Q: What surface does this antibody Fv cover on its target, a NUDIX domain-containing protein from Lactobacillales?

Target: MRARVIIYNPKLDSILLIHRKKNGRDYWVIPGGGAKNQETPTQTAIREIKEELDLDFVPQELSSIFEIAEEDEVQKVFLLKPI

Starting design: VH: QVQLQESGPGLVAPSQSLSITCTVSGFSLSDYILNWVRQPPGKGLEWLGMILRSGNTLYNSALKSRLSISKDNSKSQVFLKMNSLHTDDTARYYCARLEYNALAYWGQGTTVTVSS VL: DIVLTQSPASLSASVGETVTITCRASGNVDGFFAWYQQKQGKSPQLLVYYAKDLYDGVPSRFSGSGSGTQYSLKINSLQPDDFGSYYCQHNKKGLTFGGGTKLEIK

Computed backbone of the complex, before any changes:
Amino acid sequence: MRARVIIYNPKLDSILLIHRKKNGRDYWVIPGGGAKNQETPTQTAIREIKEELDLDFVPQELSSIFEIAEEDEVQKVFLLKPI
Amino acid sequence: QVQLQESGPGLVAPSQSLSITCTVSGFSLSDYILNWVRQPPGKGLEWLGMILRSGNTLYNSALKSRLSISKDNSKSQVFLKMNSLHTDDTARYYCARLEYNALAYWGQGTTVTVSS
Amino acid sequence: DIVLTQSPASLSASVGETVTITCRASGNVDGFFAWYQQKQGKSPQLLVYYAKDLYDGVPSRFSGSGSGTQYSLKINSLQPDDFGSYYCQHNKKGLTFGGGTKLEIK
Repeated sequence: MRARVIIYNPKLDSILLIHRKKNGRDYWVIPGGGAKNQETPTQTAIREIKEELDLDFVPQELSSIFEIAEEDEVQKVFLLKPI
Repeated sequence: QVQLQESGPGLVAPSQSLSITCTVSGFSLSDYILNWVRQPPGKGLEWLGMILRSGNTLYNSALKSRLSISKDNSKSQVFLKMNSLHTDDTARYYCARLEYNALAYWGQGTTVTVSS
Repeated sequence: DIVLTQSPASLSASVGETVTITCRASGNVDGFFAWYQQKQGKSPQLLVYYAKDLYDGVPSRFSGSGSGTQYSLKINSLQPDDFGSYYCQHNKKGLTFGGGTKLEIK
């Protein structure tokens, strides 16, 4: 299971993406990642965003929007309520 | 250096209101979630509420009707107000900064005694 | 809504012993769980977050475990500095503390 968190900036009308450079390629991903050690999707979201962005938030700030079923994994997509 | 310091009235009469200020330094208040916790003498910790980066608040449901938390980001101050004080509101009052969904940084606390 | 029942309320132990403090939640807290130490006259200090991750500077003789509704703090090889009060905490539906455990020297 993987969790992704959409972080919307209403002033810029934009969402936050992480720029990756790997093997000569540039690409952009929604912040998030895979679950560890039997984490729930909410635990995964909170931990991954803290690791990637140094941003703390509480479970009440997340809204579950949708899921994407992939061959081997489910992607849980959340919206972080505006700050 | 992250620092939090509480300042309150010390002694307050029953039925009056309590106001406590938490002054923070070493970080921007707009980037973090702040909490209020109290501890009656010889007793355990009781969470009162938190103020989110947005300024929205969450409260202990048992105390919600008497509590108000606010902040002024430009002054680096968080405020606690509690109405209709009783003697069992006597406690040490702490502010604390959330990190890792836990309270990683605490002030020294300020003692408030509610007594006639 | 979710209450924490911490046990024991008090515990006596000798330096060098291993102790375990437990905390039971009335509902699933999904590992949003922390442990604190409070020495007399001092502010609480974070020991463990996310149920099992040690906070920076905490000695490795402390360990947290558990999931769902059952959580434990283990202190191996007690040192004189380890005596004081311990609190569990969840942050699932608002932040809630357990009742505390007073750890005293035998």

A: It covers a helical stretch around Gln43, Ile46 and Lys50, the loop from Leu55 to Val58, and the short helix from Pro59 to Glu61. Binder residues are marked VH or VL and numbered sequentially along each chain; unmarked residues are the target's. All structures and binding effects described here are computed predictions rather than measurements.

Q: VH Tyr100 lies against Lys50 and hydrogen-bonds through its backbone to Asp56, while VH Asn101 bonds to the backbone of Phe57. What happens to binding with VH Y100R and VH N101A?

A: It probably deteriorates sharply, and no reliable bound arrangement emerges. Arginine beside Lys50 may be repelled, though the two mutations cannot be separated. The starting design stays.

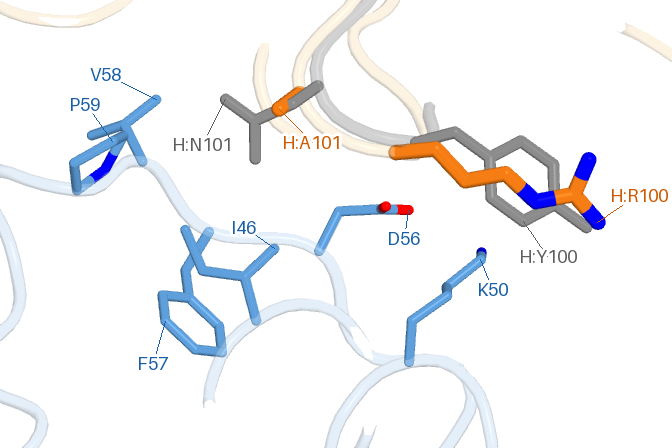
VH Y100R and N101A near Ile46, Lys50, Asp56 and Phe57, with old side chains gray, new ones orange and target residues blue. Throughout, dashed lines are the polar contacts of just the one model drawn; the text counts only contacts that most of the models share.

Q: VH Asn101 has that bond to Phe57, and VL Lys92 only grazes Pro59 and Gln60. Would VH N101T with VL K92Y make the binder better?

A: Probably, yes, and both are carried forward. VH Thr101 rests against Ile46, VL Tyr92 against Pro59, and VH Ile33 now meets Phe57. Added nonpolar contact seems to outweigh the lost hydrogen bond, though neither mutation can take sole credit.

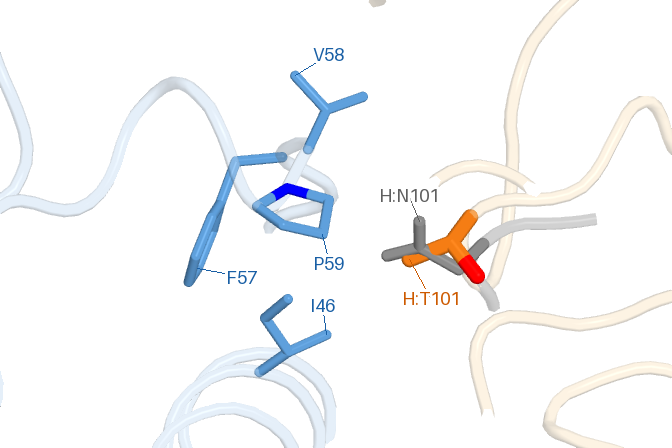
VH N101T beside Ile46, Phe57, Val58 and Pro59.

Q: VH Leu58 now skims Val58 and Gln60, and VL Asn91 skims those and Pro59. Is the variant with VH L58P and VL N91T worth pursuing?

A: Yes, it is predicted to bind better and becomes the best design so far. Both new residues touch the target only lightly, but VH Leu98 settles against Val58 and VL Gly94 gains a backbone hydrogen bond to Gln60. The benefit may come indirectly, through loop shape.

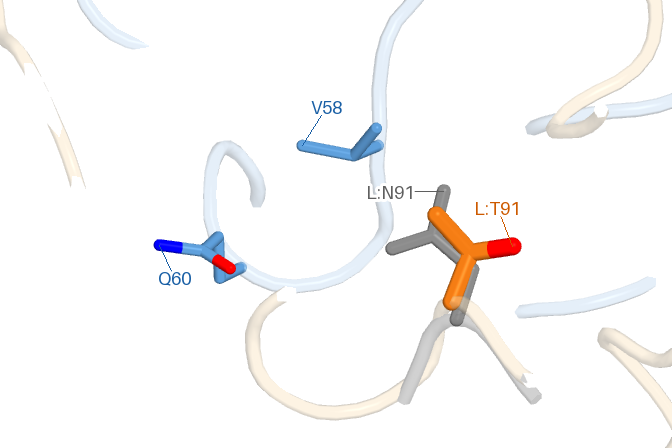
VL N91T near Val58 and Gln60.

Q: VH Ile33 contacts Phe57, and VH Tyr100 contacts Lys50 and Asp56. How does binding respond to VH I33L and VH Y100L?

A: It probably weakens, so neither is kept. The leucines preserve those contacts and VH Leu100 also reaches Ile46, while VL Tyr50 loses touch with Ile46. An aromatic ring may suit Lys50 better, but the contacts give no clear explanation.

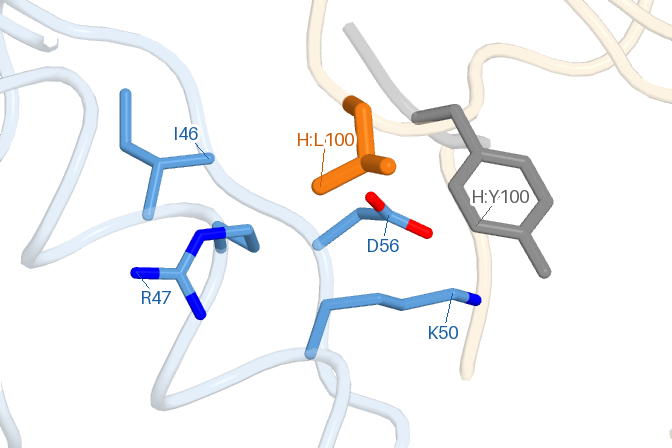
VH Y100L among Ile46, Arg47, Lys50 and Asp56.

Q: VH Pro58 brushes Gln60, and VL Asp30 hydrogen-bonds to Thr40 and Gln43. Would VH P58V with VL D30Y be an improvement?

A: Probably not; it looks worse and is dropped. VH Val58 makes no lasting contact, and VL Tyr30 keeps only the backbone bond to Gln43. Losing the aspartate's hydrogen bonds plausibly costs more than new contacts elsewhere, with Lys50 and Arg47, repay.

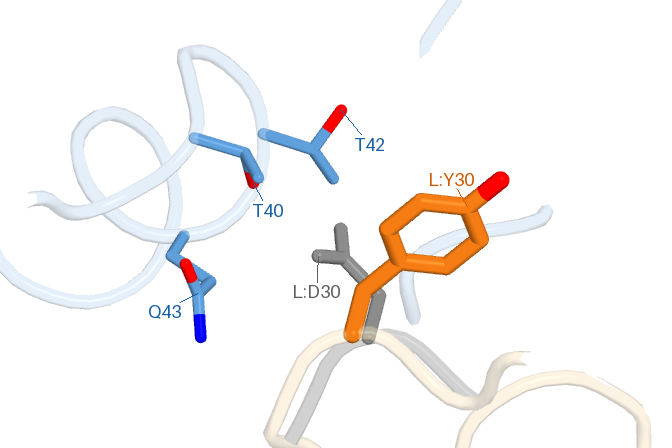
VL D30Y beside Thr40, Thr42 and Gln43.

Q: VH Ser54 lightly touches Pro82 and Ile83, and VH Tyr100 lies along Lys50. Is VH S54V with VH Y100I worth pursuing?

A: No, predicted binding is far worse. VH Val54 only grazes Pro82, VH Ile100 retains the Lys50 and Asp56 contacts, and VL Tyr92 comes away from Pro59. These branched side chains may disturb their loops, since the contact changes alone hardly explain so large a drop.

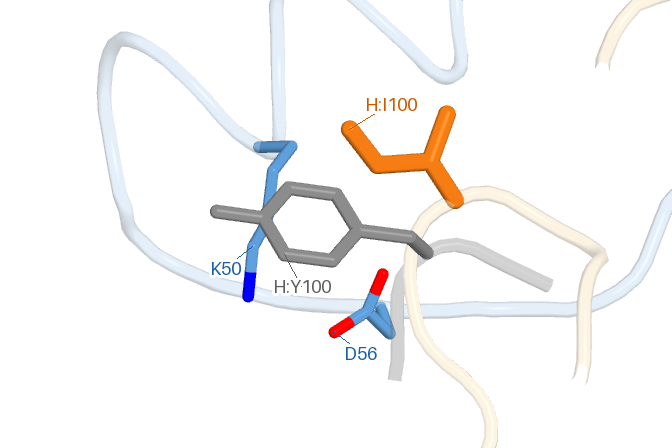
VH Y100I next to Lys50 and Asp56.

Q: VH Arg53 rests against Leu55 and Ile83. What does VH R53F alone do to binding?

A: It probably deteriorates a great deal, so the arginine stays. The binder adopts a different pose, with VH Phe53 against Tyr8 and Leu79. Arginine's long, flexible, charged side chain seems to help hold the original arrangement in a way the ring cannot.

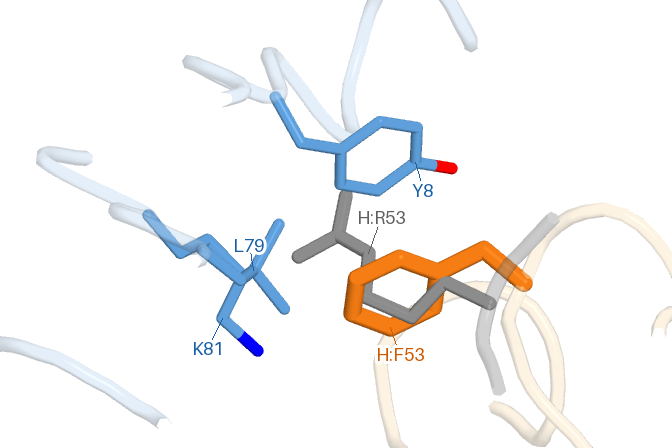
VH R53F with Tyr8, Leu79 and Lys81, the old binder laid onto the new pose.

Q: VH Tyr100 meets Lys50 and Asp56, and VL Thr91 skims Val58 and Pro59. Would VH Y100H with the reversion VL T91N help?

A: Probably not; it looks worse, and both are set aside. Each new residue keeps its predecessor's contacts, but VH Leu98 shifts from Val58 to Asp56. That trades a nonpolar partner for a charged one, a possible cost that cannot be assigned to either mutation.

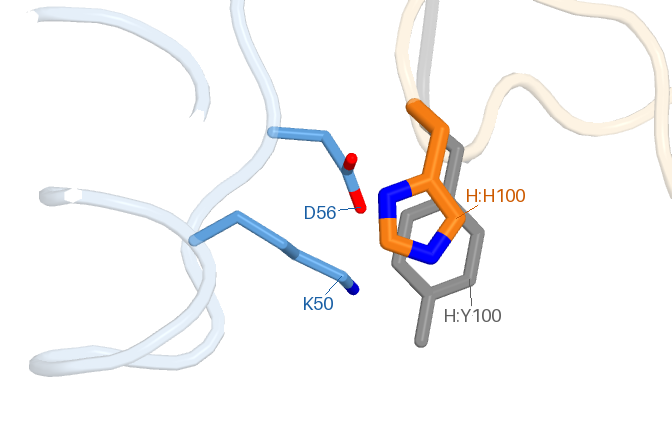
VH Y100H beside Lys50 and Asp56.

Q: VH Leu98 sits on Val58, and VL Phe32 spans Thr42, Gln43, Ile46 and Pro59. Is the variant with VH L98F and VL F32R worth pursuing?

A: No, it is expected to bind far worse, and the prediction settles on no dependable pose. Arginine would bring charge onto a largely nonpolar patch, and the larger VH Phe98 may crowd Val58.

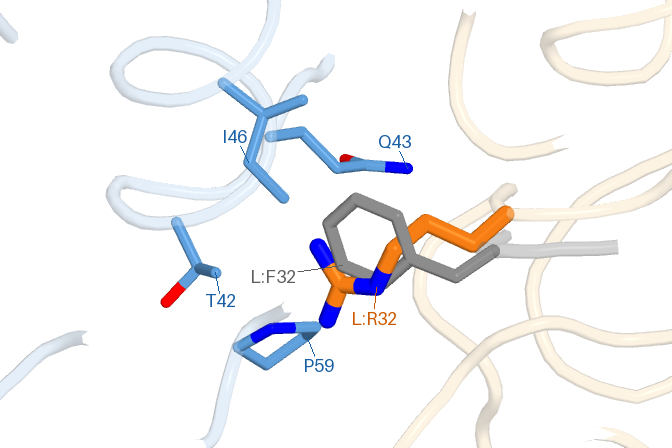
VL F32R with Thr42, Gln43, Ile46 and Pro59.

Q: VL Asp30 bonds to Thr40 and Gln43, next to the patch under VL Phe32. What happens to binding when VL D30Y accompanies VL F32R?

A: It probably falls steeply, again without a trustworthy pose. VL D30Y left the complex in place in an earlier variant, whereas both variants with VL F32R lose it. That casts suspicion on the arginine, although it never appears alone.

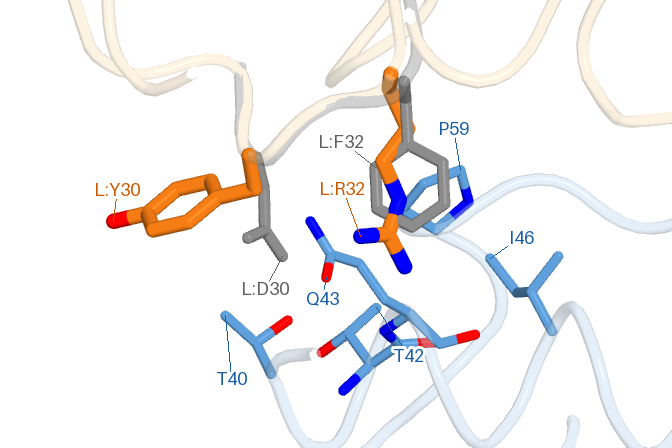
VL F32R and D30Y near Thr40, Gln43, Ile46 and Pro59, the variant laid onto the earlier design's pose.

Q: VL Gly31 grazes Gln43, and VL Gly94 makes a backbone bond to Gln60. Would VL G31L with VL G94A make the binder better?

A: Probably not; it looks worse, so the glycines stay. VL Leu31 gains contact with Gln43, but VL Ala94 loses the bond, and VL Tyr50 moves from Ile46 to Arg47. That bond may need a backbone shape that glycine adopts most easily.

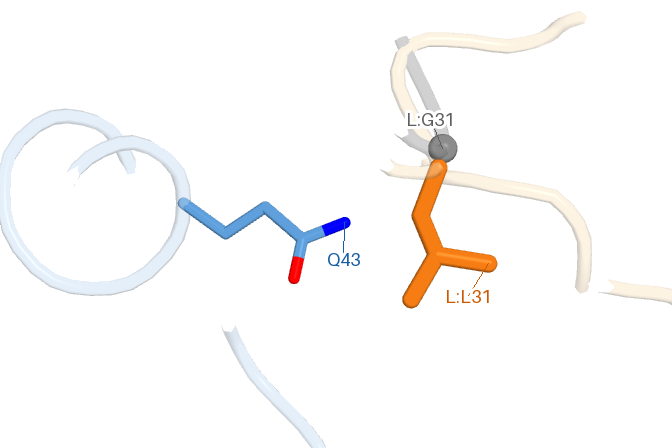
VL G31L beside Gln43.

Q: VH Asn56 has no persistent contact with the target. Is VH N56D worth pursuing?

A: Yes, it is predicted to bind better, making it the best design so far. VH Asp56 forms a salt bridge with Lys81. Aspartate is about the size of asparagine, so its charge is the likely source of the gain.

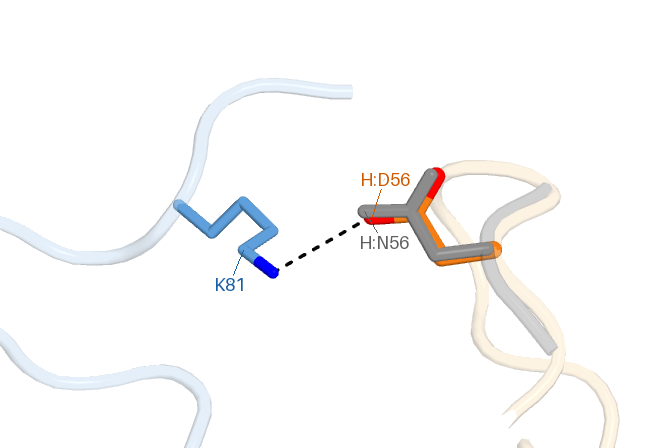
VH N56D next to Lys81.

Q: With VH Asp56 now paired with Lys81, what happens to binding under VH D56S?

A: It probably deteriorates, and the aspartate is retained. VH Ser56 finds no stable partner, VH Arg53 leaves Ile83, and VL Asp30 loses a bond to Gln43. Both neutral residues fare worse here, which supports the value of the charge.

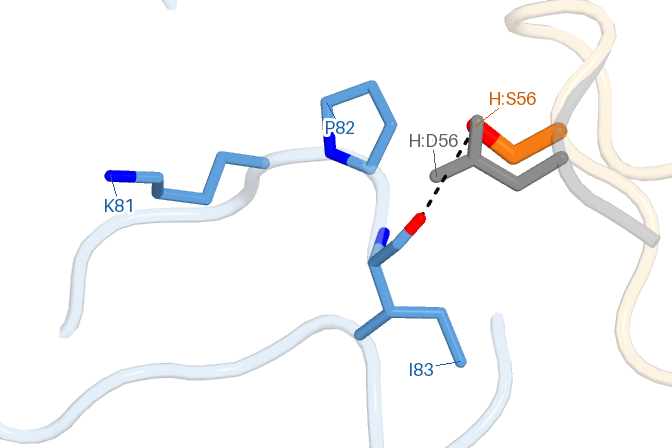
VH D56S near Lys81, Pro82 and Ile83.

Q: VH Glu99 forms a salt bridge with Lys50 but lies near the acidic Asp54 and Asp56, and VL Tyr50 contacts Ile46. Would VH E99R with VL Y50F improve things?

A: Probably not; it looks worse and is discarded. VL Phe50 still meets Ile46, but VH Arg99, while touching Asp56, puts positive charge beside Lys50. VL Asp30 also loses bonds to Thr40 and Gln43. Pairing with the lysine seems to matter more than relieving repulsion from the aspartates.

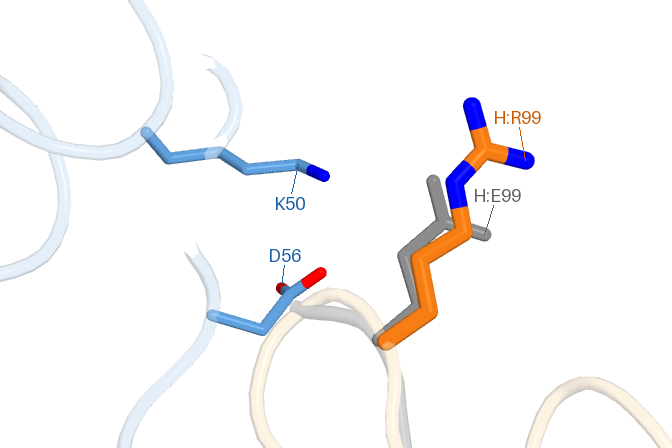
VH E99R with Lys50 and Asp56.

Q: VL Gly31 is just within reach of Gln43, and VL Phe32 covers Thr42, Gln43, Ile46 and Pro59. Is VL G31N with VL F32L worth pursuing?

A: Not for binding; it is predicted to be about unchanged and is not adopted. VL Asn31 leans on Gln43, and VL Leu32 keeps the patch except for Thr42. VL Asp30 loses its bonds to Gln43, and VH Leu98 leaves Val58. Gains and losses may cancel, and a nonaromatic hydrophobic residue appears tolerable at VL 32, at least in this pairing.

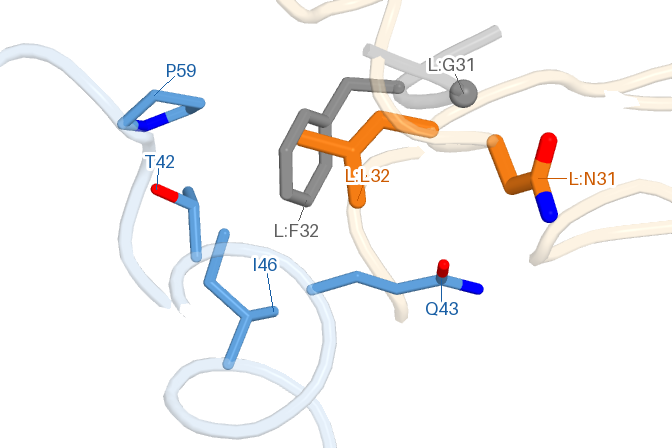
VL F32L and G31N with Thr42, Gln43, Ile46 and Pro59.

Q: VH Ile33 lies against Phe57, and VL Thr91 brushes Val58 and Pro59. What happens to binding with VH I33K and VL T91I?

A: It probably deteriorates severely, with no credible placement on the target, so neither is kept. Lysine may bury a charge beside Phe57, or isoleucine may be too bulky near Val58.

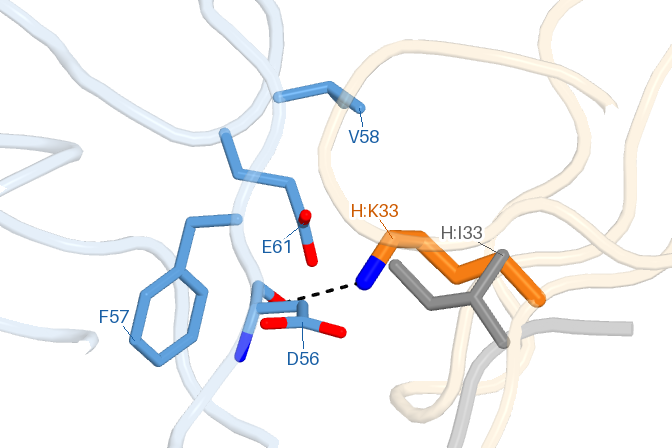
VH I33K near Asp56, Phe57, Val58 and Glu61.

Q: Which design comes out best overall?

A: The one carrying VH N56D, VH L58P, VH N101T, VL N91T and VL K92Y. It is predicted to bind far better than the start, with a confidently modelled interface.

Final design: VH: QVQLQESGPGLVAPSQSLSITCTVSGFSLSDYILNWVRQPPGKGLEWLGMILRSGDTPYNSALKSRLSISKDNSKSQVFLKMNSLHTDDTARYYCARLEYTALAYWGQGTTVTVSS VL: DIVLTQSPASLSASVGETVTITCRASGNVDGFFAWYQQKQGKSPQLLVYYAKDLYDGVPSRFSGSGSGTQYSLKINSLQPDDFGSYYCQHTYKGLTFGGGTKLEIK

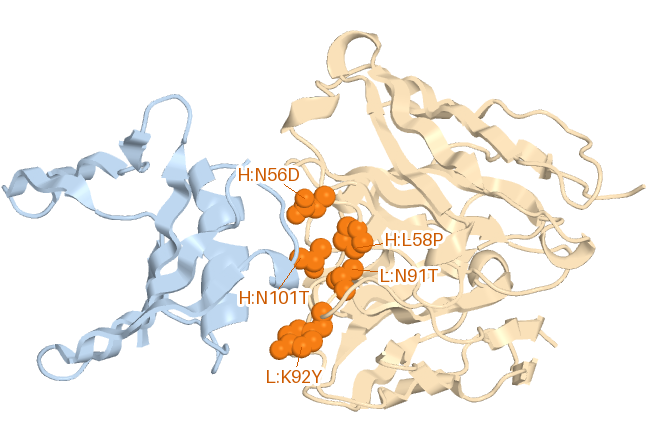
The whole final complex, target pale blue and binder pale orange, with side chains that differ from the start as orange spheres.

Q: What does this target want from a binder?

A: The predictions favor nonpolar cover over Ile46, Phe57, Val58 and Pro59. VH Ile33, VH Met50, VH Leu98, VH Thr101, VL Phe32, VL Tyr50 and VL Tyr92 supply it, with VH Leu52 against Glu61.

Around that center, they favor acidic side chains facing the lysines, with VH Asp56 at Lys81 and VH Glu99 at Lys50. They also favor VL Asp30 for hydrogen bonds to Thr40 and Gln43, VL Gly94 for its backbone bond to Gln60, and VH Arg53 against Leu55 and Ile83. Tyrosine looks preferable at VH 100, since every variant replacing it fares worse.

The predictions argue against positive charge on the nonpolar patch or beside Lys50, and against phenylalanine at VH 53. Only the preferences at VH 53 and VH 56 rest on single mutations, so the others are less certain.